The target was the Obg domain of GTP-binding protein 10 homolog from Drosophila pseudoobscura pseudoobscura.

Target sequence: PSFLDTLRLAVRGGHGGNGLPKYGGVGGQGGCVYFVAKEGLTLRKMAQGLKDRRVAASSGEDSSKVSIFGKRGVDTRIEVPVGVQVYDEQQKLLADLNENDAKCIVAGGGTGGCTGNNFLGRPGENRIVNLDLKLI

Starting binder: SNLSPEEEREAKRIRAQELARNLAEELTASDYEVKKEIEGDRIILRIRKSPKVVPVSNALKDLVEAYSGAIRSLDFRVTYDEKEGILRAQLQ

Backbone model:
Amino acid sequence: PSFLDTLRLAVRGGHGGNGLPKYGGVGGQGGCVYFVAKEGLTLRKMAQGLKDRRVAASSGEDSSKVSIFGKRGVDTRIEVPVGVQVYDEQQKLLADLNENDAKCIVAGGGTGGCTGNNFLGRPGENRIVNLDLKLI
Amino acid sequence: SNLSPEEEREAKRIRAQELARNLAEELTASDYEVKKEIEGDRIILRIRKSPKVVPVSNALKDLVEAYSGAIRSLDFRVTYDEKEGILRAQLQ
Repeated sequence: PSFLDTLRLAVRGGHGGNGLPKYGGVGGQGGCVYFVAKEGLTLRKMAQGLKDRRVAASSGEDSSKVSIFGKRGVDTRIEVPVGVQVYDEQQKLLADLNENDAKCIVAGGGTGGCTGNNFLGRPGENRIVNLDLKLI
Repeated sequence: SNLSPEEEREAKRIRAQELARNLAEELTASDYEVKKEIEGDRIILRIRKSPKVVPVSNALKDLVEAYSGAIRSLDFRVTYDEKEGILRAQLQ
């Protein structure tokens, strides 16, 4: 049978920027956290490259008089081993990344504030994930 | 206001188109493929996932709903077909 190798991470998308009612301004979307599968990587090597087990993307910019559409937050891309399975805390399979360069958004950035949501930026998704890799 | 009704309608049209283009940019940055059909009073966005992106996030729905609300506030009729990935807006 295969051996499981696992890694637990907290992932958080960036907060959406606030809108600006006076000009109908739109805050930028928060950045997304991606996992991107790479051949030749192990969970051990991946963990060695992380300062801690918390990964976040940056917030979107608020709308302003000089930037009516606020800038989108910067994405964070984390390389993961090909063959990794991503589970949530309830052990639901979220993604199965079986090919080099396969990717998923594990935590989406929050929507920017605009007329449609009372100009308030939304928080990004925040979750704990378990990465399982079967080793032979 | 010094704007005639026709000028106000044109302003709404231009603003809705700007919102739709910004939505398309935000979606493209999140690895969606978006085709835009923007002609006068009519806006269509056709949104499709990239084949290599596994959908985990609810961010698409939240983003589309917020922009749809903003475009509706400019007197557009807006519908979003989640199954086909088609956002349609028409100035009323």

All structures and effects on binding were computed rather than measured.

The first mutant combined p.Glu26Val in the binder's first helix with p.Val54Thr in a loop, and predicted affinity increased. Val26 still packed against target Gln29 but lost glutamate's hydrogen bond to it, while binder Ser30 gained one. Thr54 preserved valine's packing and its backbone bond with target Lys103. Both changes entered the running best, their contributions unseparated.

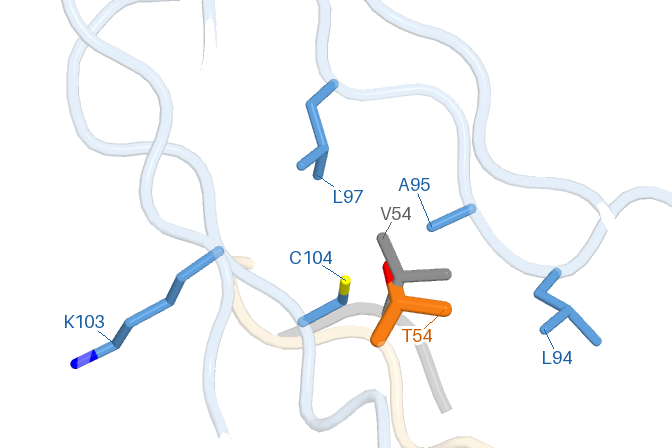
The p.Val54Thr change (old side chain gray, new orange) is shown with target Ala95, Lys103 and Cys104 (blue). These views use one predicted model apiece and draw its polar contacts as dashes; the discussion ignores those that don't recur across predictions.

With p.Arg15Glu, p.Val53Leu and p.Asp62Pro, predicted affinity fell far below the running best. The binder changed pose: first-helix residue 15 traded hydrogen bonds to target Tyr23 and Gly24 for bonds to Thr115, and loop residue 53 lost its close fit against target Lys103–Ile105. Proline may also have strained the second helix.

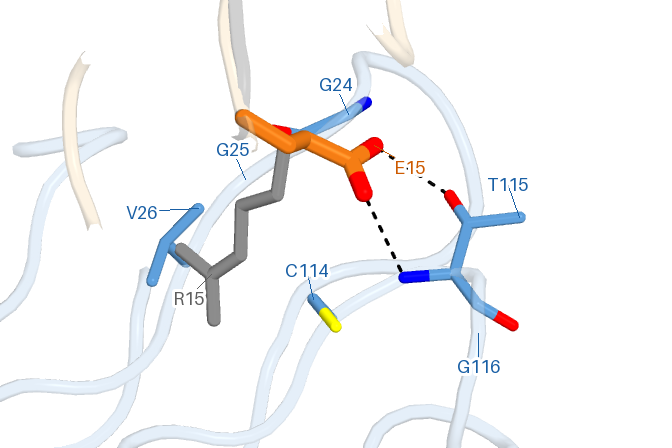
The p.Arg15Glu change appears near target Gly24, Val26 and Thr115, with the old binder overlaid on the new pose.

The predicted effect of p.Ala29Leu, p.Val53Leu and p.Val56Ala was strongly negative. First-helix Ala29 had rested against target Arg72, and loop residue Val56 against target Leu94 and Val106. Alanine may have been too small for that hydrophobic patch, but the mutant could not be placed reliably.

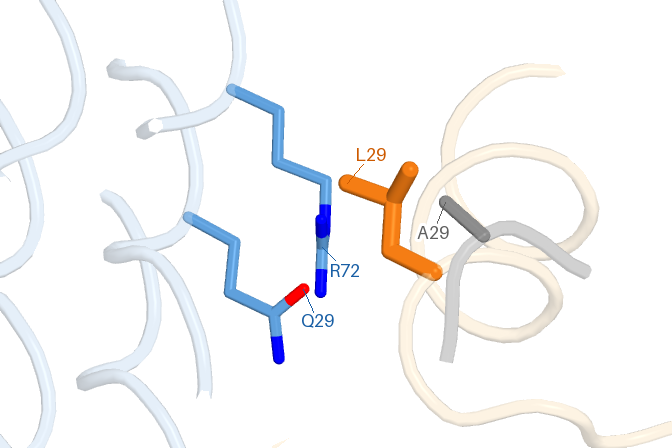
The p.Ala29Leu change is overlaid on the earlier pose beside target Gln29 and Arg72.

Next, p.Ala29Asp, p.Val53Phe and p.Leu63Thr increased predicted affinity. Asp29 formed a salt bridge with target Arg72, Phe53 lay against target Lys103 and Ile105, and second-helix Thr63 hydrogen-bonded to target Gln29 and Thr111. Binder Asp31 gained a salt bridge with target Arg77. Better charge pairing may have outweighed hydrogen bonds lost elsewhere, and this mutant became the running best.

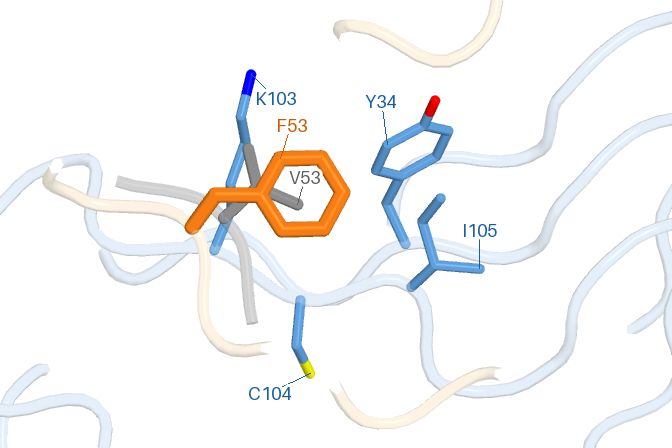
The p.Val53Phe change is shown with target Tyr34, Lys103 and Ile105.

Combining p.Glu18Ala, p.Ser57Arg and p.Tyr67Glu sharply decreased predicted affinity. First-helix Glu18 had contacted target Phe69, and loop residue Ser57 had sat against target Ile105 while hydrogen-bonding to Glu125. Lost packing or arginine's bulk could have been responsible, although no dependable pose emerged.

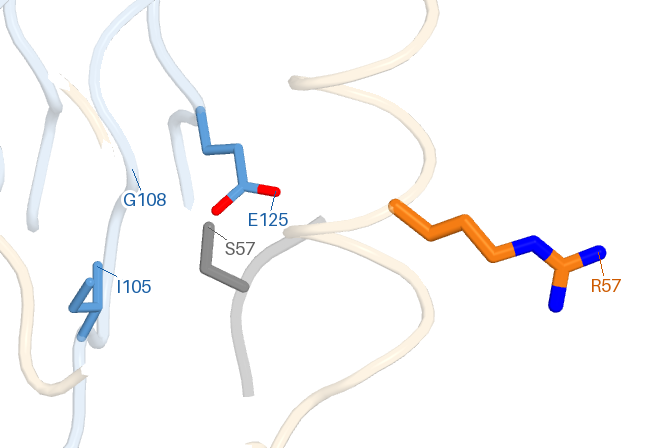
The p.Ser57Arg change is overlaid on the earlier pose near target Ile105 and Glu125.

For p.Tyr32Met, p.Val56Trp and p.Thr63Tyr, the predicted effect was strongly negative. Loop residue 32 lost a marginal contact. Trp56 reached target Ile105, Val106 and Arg127, while Tyr63 replaced threonine's hydrogen bonds with one to the backbone of target Gly109. Despite these new contacts, the aromatic rings may have been too bulky.

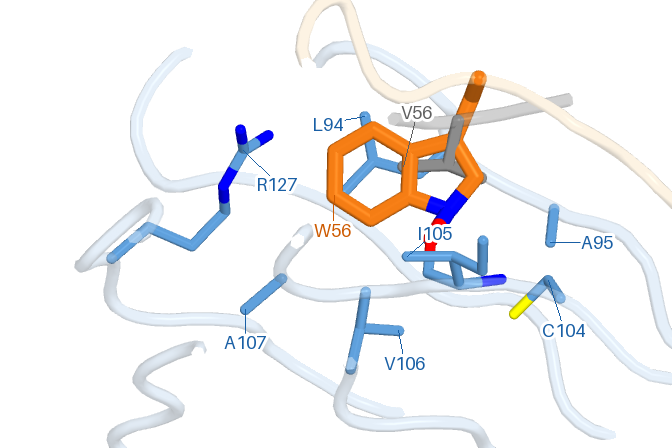
The p.Val56Trp change appears among target Leu94, Ile105, Val106 and Arg127.

A mutant carrying p.Val26Asn, p.Val56Ile and p.Thr63Leu left predicted affinity about unchanged and was not retained. Ile56 extended its packing to target Ile105 and Val106, Leu63 lay against target Gln29 and Thr111, and Asn26 only grazed target Gln29 and Arg72. Gains and losses may have cancelled.

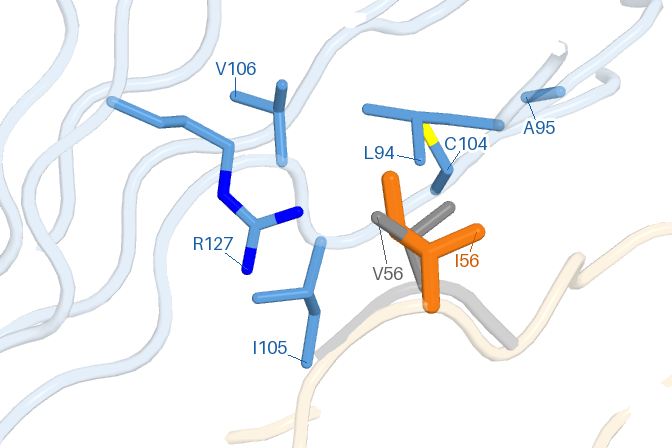
The p.Val56Ile change is shown with target Leu94 and Cys104–Val106.

Together, p.Arg15Leu, p.Glu18Trp and p.Ala70Ser had a roughly neutral predicted effect, so the running best stood. Leu15 lost arginine's hydrogen bond to target Gly24, and Trp18 maintained contact with target Phe69. In the second helix, Ser70 bonded to the backbone of target Thr115 and Gly116, perhaps compensating.

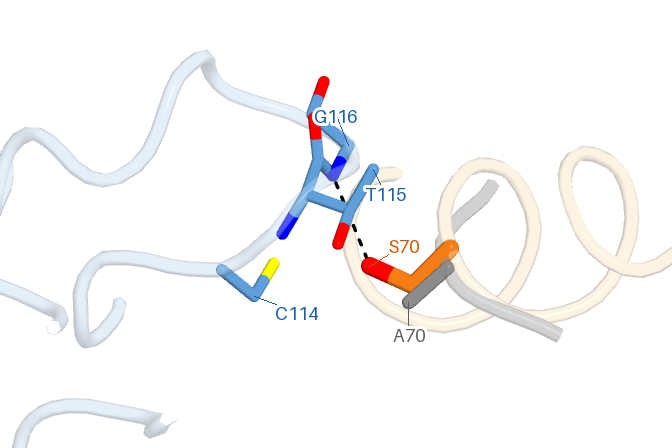
The p.Ala70Ser change appears beside target Cys114, Thr115 and Gly116.

After p.Asp29Ala and p.Ala59Val, predicted affinity was essentially the same, and neither change was kept. Ala29 gave up the salt bridge but still leaned on target Arg72, and its backbone bonded to target Tyr34. Second-helix Val59 only brushed target Gly108, where alanine had packed. The salt bridge thus appeared dispensable.

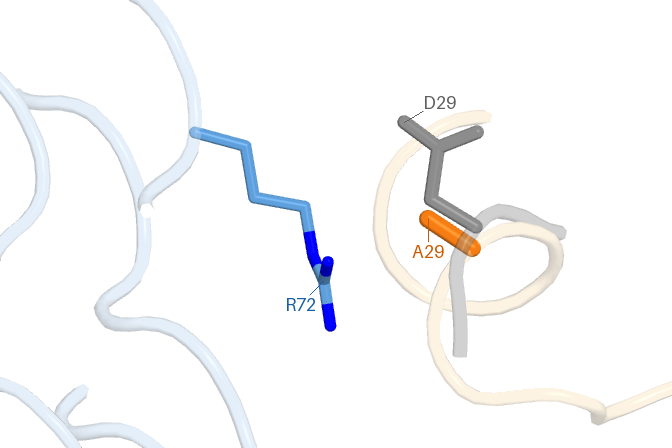
The p.Asp29Ala change is shown with target Arg72.

Introducing p.Asn22Met, p.Asn58Ala and p.Asp62Asn greatly decreased predicted affinity. First-helix Met22 touched target Val26 as well as Phe69, loop residue 58 kept its backbone bond to target Glu125, and residue 62 stayed peripheral. Binder Lys52 and Ser57 lost some packing, but the contacts did not explain so large a decline.

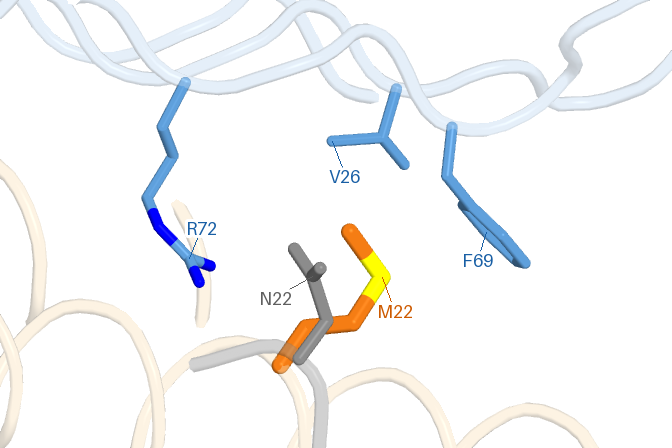
The p.Asn22Met change appears near target Val26 and Phe69.

The set p.Arg15Tyr, p.Ser30Tyr and p.Ala70His had a strongly negative predicted effect. Each ring found new target partners, including Phe69 for Tyr15, Cys32 for first-helix Tyr30 and Gly24 for His70. However, binder Asp31, Ala59 and Thr63 lost packing, suggesting that added bulk disturbed the fit elsewhere.

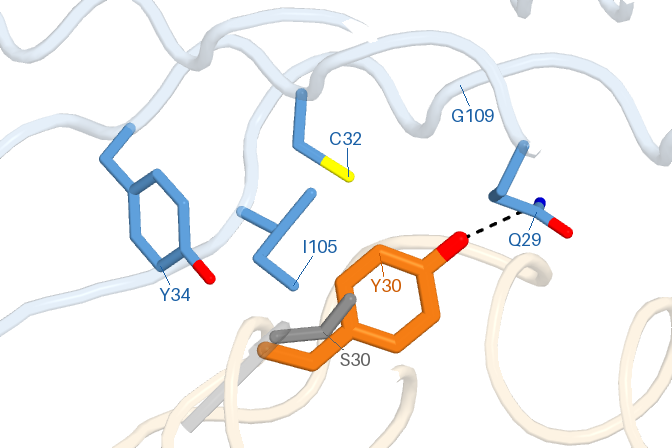
The p.Ser30Tyr change is shown with target Gln29, Cys32, Tyr34 and Ile105.

With p.Arg15His, p.Asp62Ser and p.Thr63Leu, predicted affinity decreased steeply. His15 lacked the hydrogen bond to target Gly24, Ser62 remained marginal, and Leu63 merely skimmed target Gln29 and Thr111. Losing Arg15 and introducing Leu63 had each been tolerated in other combinations, so suspicion fell on removing Asp62, although its sparse contacts offered no explanation.

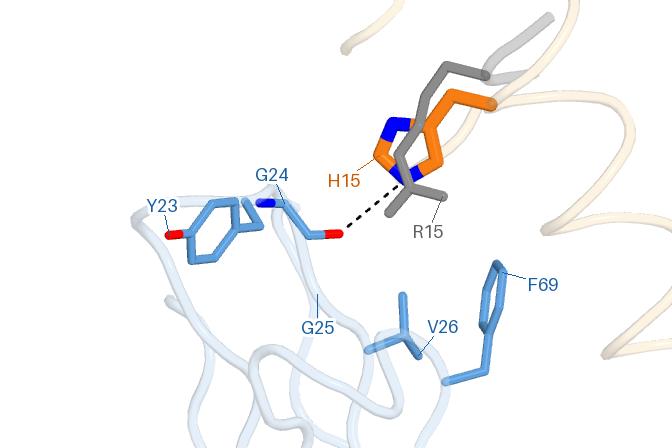
The p.Arg15His change appears beside target Tyr23, Gly24 and Phe69.

The changes p.Arg15Leu, p.Phe53Met and p.Val56Ile made little difference to predicted affinity and were set aside. Met53 and Ile56 kept their predecessors' target partners, consistent with some latitude among hydrophobic side chains in this loop. Leu15 again made no lasting contact.

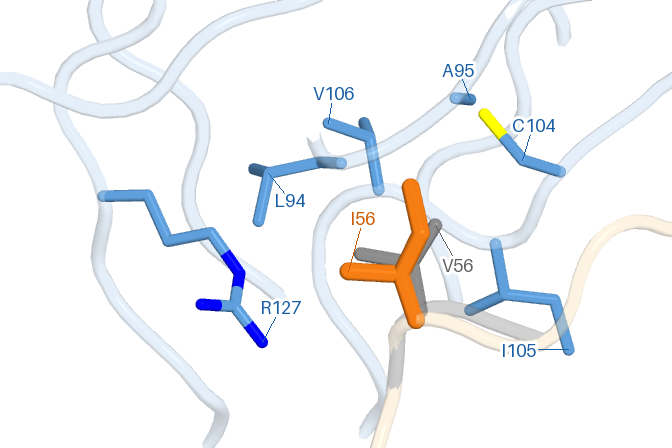
The p.Val56Ile change is shown with target Leu94 and Cys104.

For p.Lys52Glu, p.Ala59Val and p.Thr63Leu, the predicted effect was positive, giving a new running best. Loop residue 52 shifted its contacts from target Glu99–Asp101 to Ala102, retaining its backbone bond with Lys103. Val59 stayed against target Gly108, and Leu63 met target Gln29 and Thr111 without threonine's hydrogen bonds. Glutamate may have avoided the acidic stretch, but no contact clearly explained the gain.

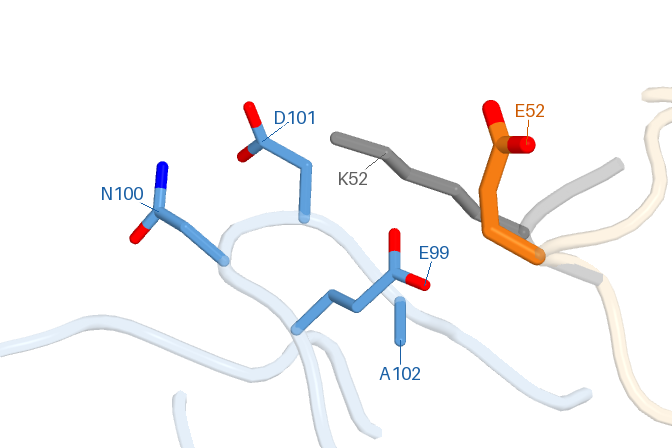
The p.Lys52Glu change appears alongside target Glu99–Ala102.

Pairing p.Val26Asn with p.Asp29Ala left predicted affinity level with the running best, which was retained. Residues 26 and 29 packed against target Gln29 and Arg72, respectively, both before and after, suggesting that polarity mattered little there.

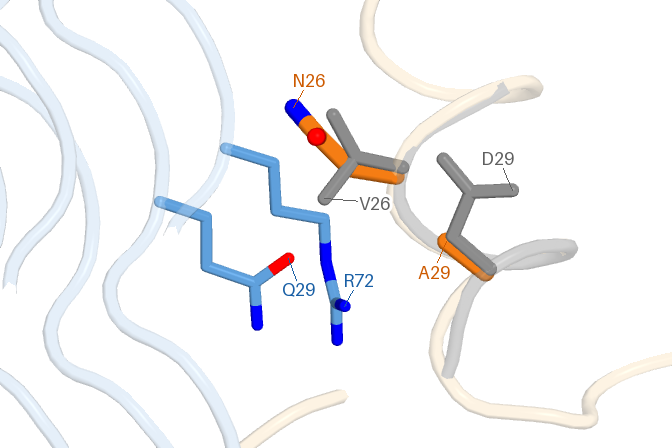
The p.Asp29Ala and p.Val26Asn changes are shown with target Gln29 and Arg72.

When p.Glu18Ile, p.Asp31Glu and p.Tyr67Thr were combined, predicted affinity decreased sharply. No reliable pose resulted. Loop residue Asp31 had formed salt bridges with target Arg77 and Lys103, which a longer acid may have fitted poorly. Glu18 had contacted target Phe69, while second-helix Tyr67 hardly reached the target and might instead have supported the binder's fold.

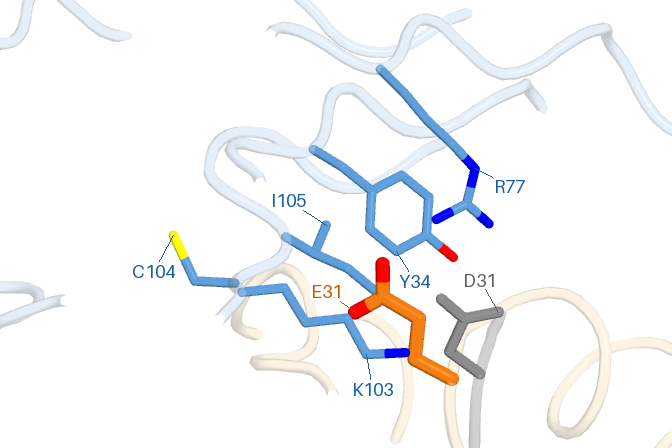
The p.Asp31Glu change is overlaid on the earlier pose near target Tyr34, Arg77 and Lys103.

The pair p.Asp31Glu and p.Thr54Val had a negative predicted effect. Glu31 kept the salt bridge to target Lys103 but not Arg77, and Val54 lost the backbone bond to Lys103. Valine had supported that bond in the starting binder, so the longer acid may have displaced the loop.

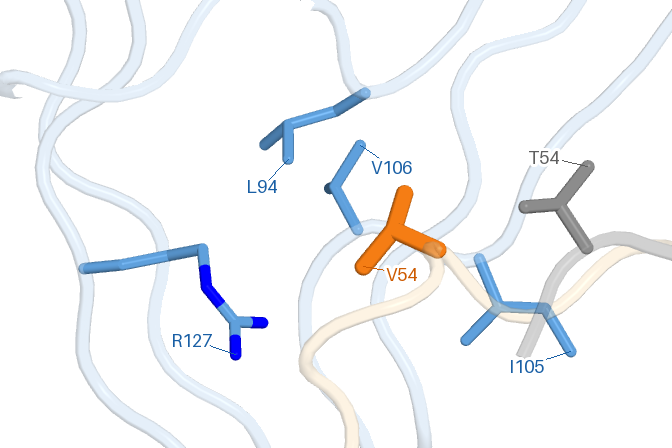
The p.Thr54Val change appears near target Leu94 and Ile105, with the old binder overlaid on the new pose.

With p.Asp29Ser and p.Asp31Trp, the predicted effect was strongly negative. Ser29 still contacted target Arg72. Trp31 lay against target Tyr34, Lys103 and Ile105 but could form neither salt bridge, suggesting that extra surface was a poor substitute for charge.

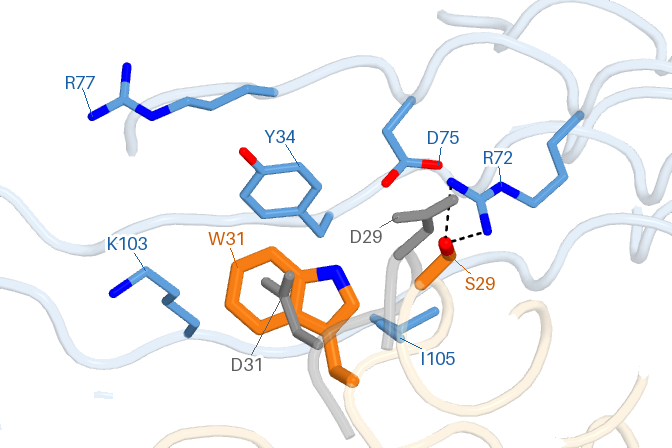
The p.Asp31Trp and p.Asp29Ser changes are shown with target Tyr34, Arg72, Arg77 and Lys103.

The best design overall carried p.Glu26Val, p.Ala29Asp, p.Lys52Glu, p.Val53Phe, p.Val54Thr and p.Ala59Val, with Leu63 restored. Its predicted affinity was far above that of the starting binder, and its interface was modelled with confidence.

Final binder: SNLSPEEEREAKRIRAQELARNLAEVLTDSDYEVKKEIEGDRIILRIRKSPEFTPVSNVLKDLVEAYSGAIRSLDFRVTYDEKEGILRAQLQ

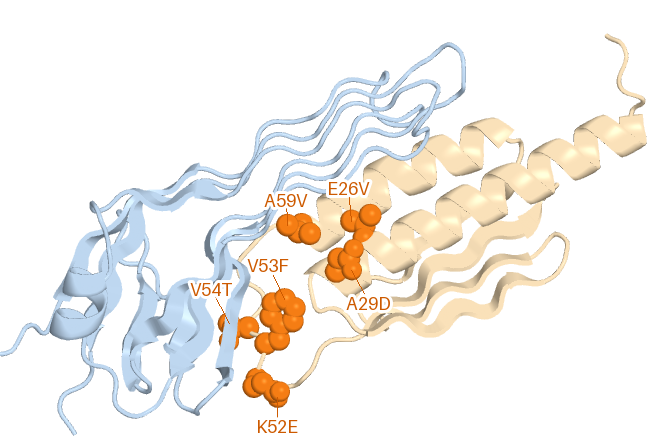
The final complex shows the target in pale blue, the binder in pale orange and side chains differing from the start as orange spheres.

Although every change was tested in combination, the predictions favored a short acid at binder position 31, paired with target Arg77 and Lys103. They also favored backbone bonds from binder residues 52 and 54 to Lys103, phenylalanine or methionine at 53, and valine or isoleucine at 56 against target Leu94 and Cys104. Binder Glu18 and Asn22 covered target Phe69, and leucine or threonine at 63 suited target Gln29 and Thr111. Binder positions 26 and 29 accepted several modestly sized residues. The combinations to avoid included those that enlarged binder residues 30, 31 or 57, put aromatic rings at 56 or 63, placed leucine at 53, or replaced Asp62 or Tyr67.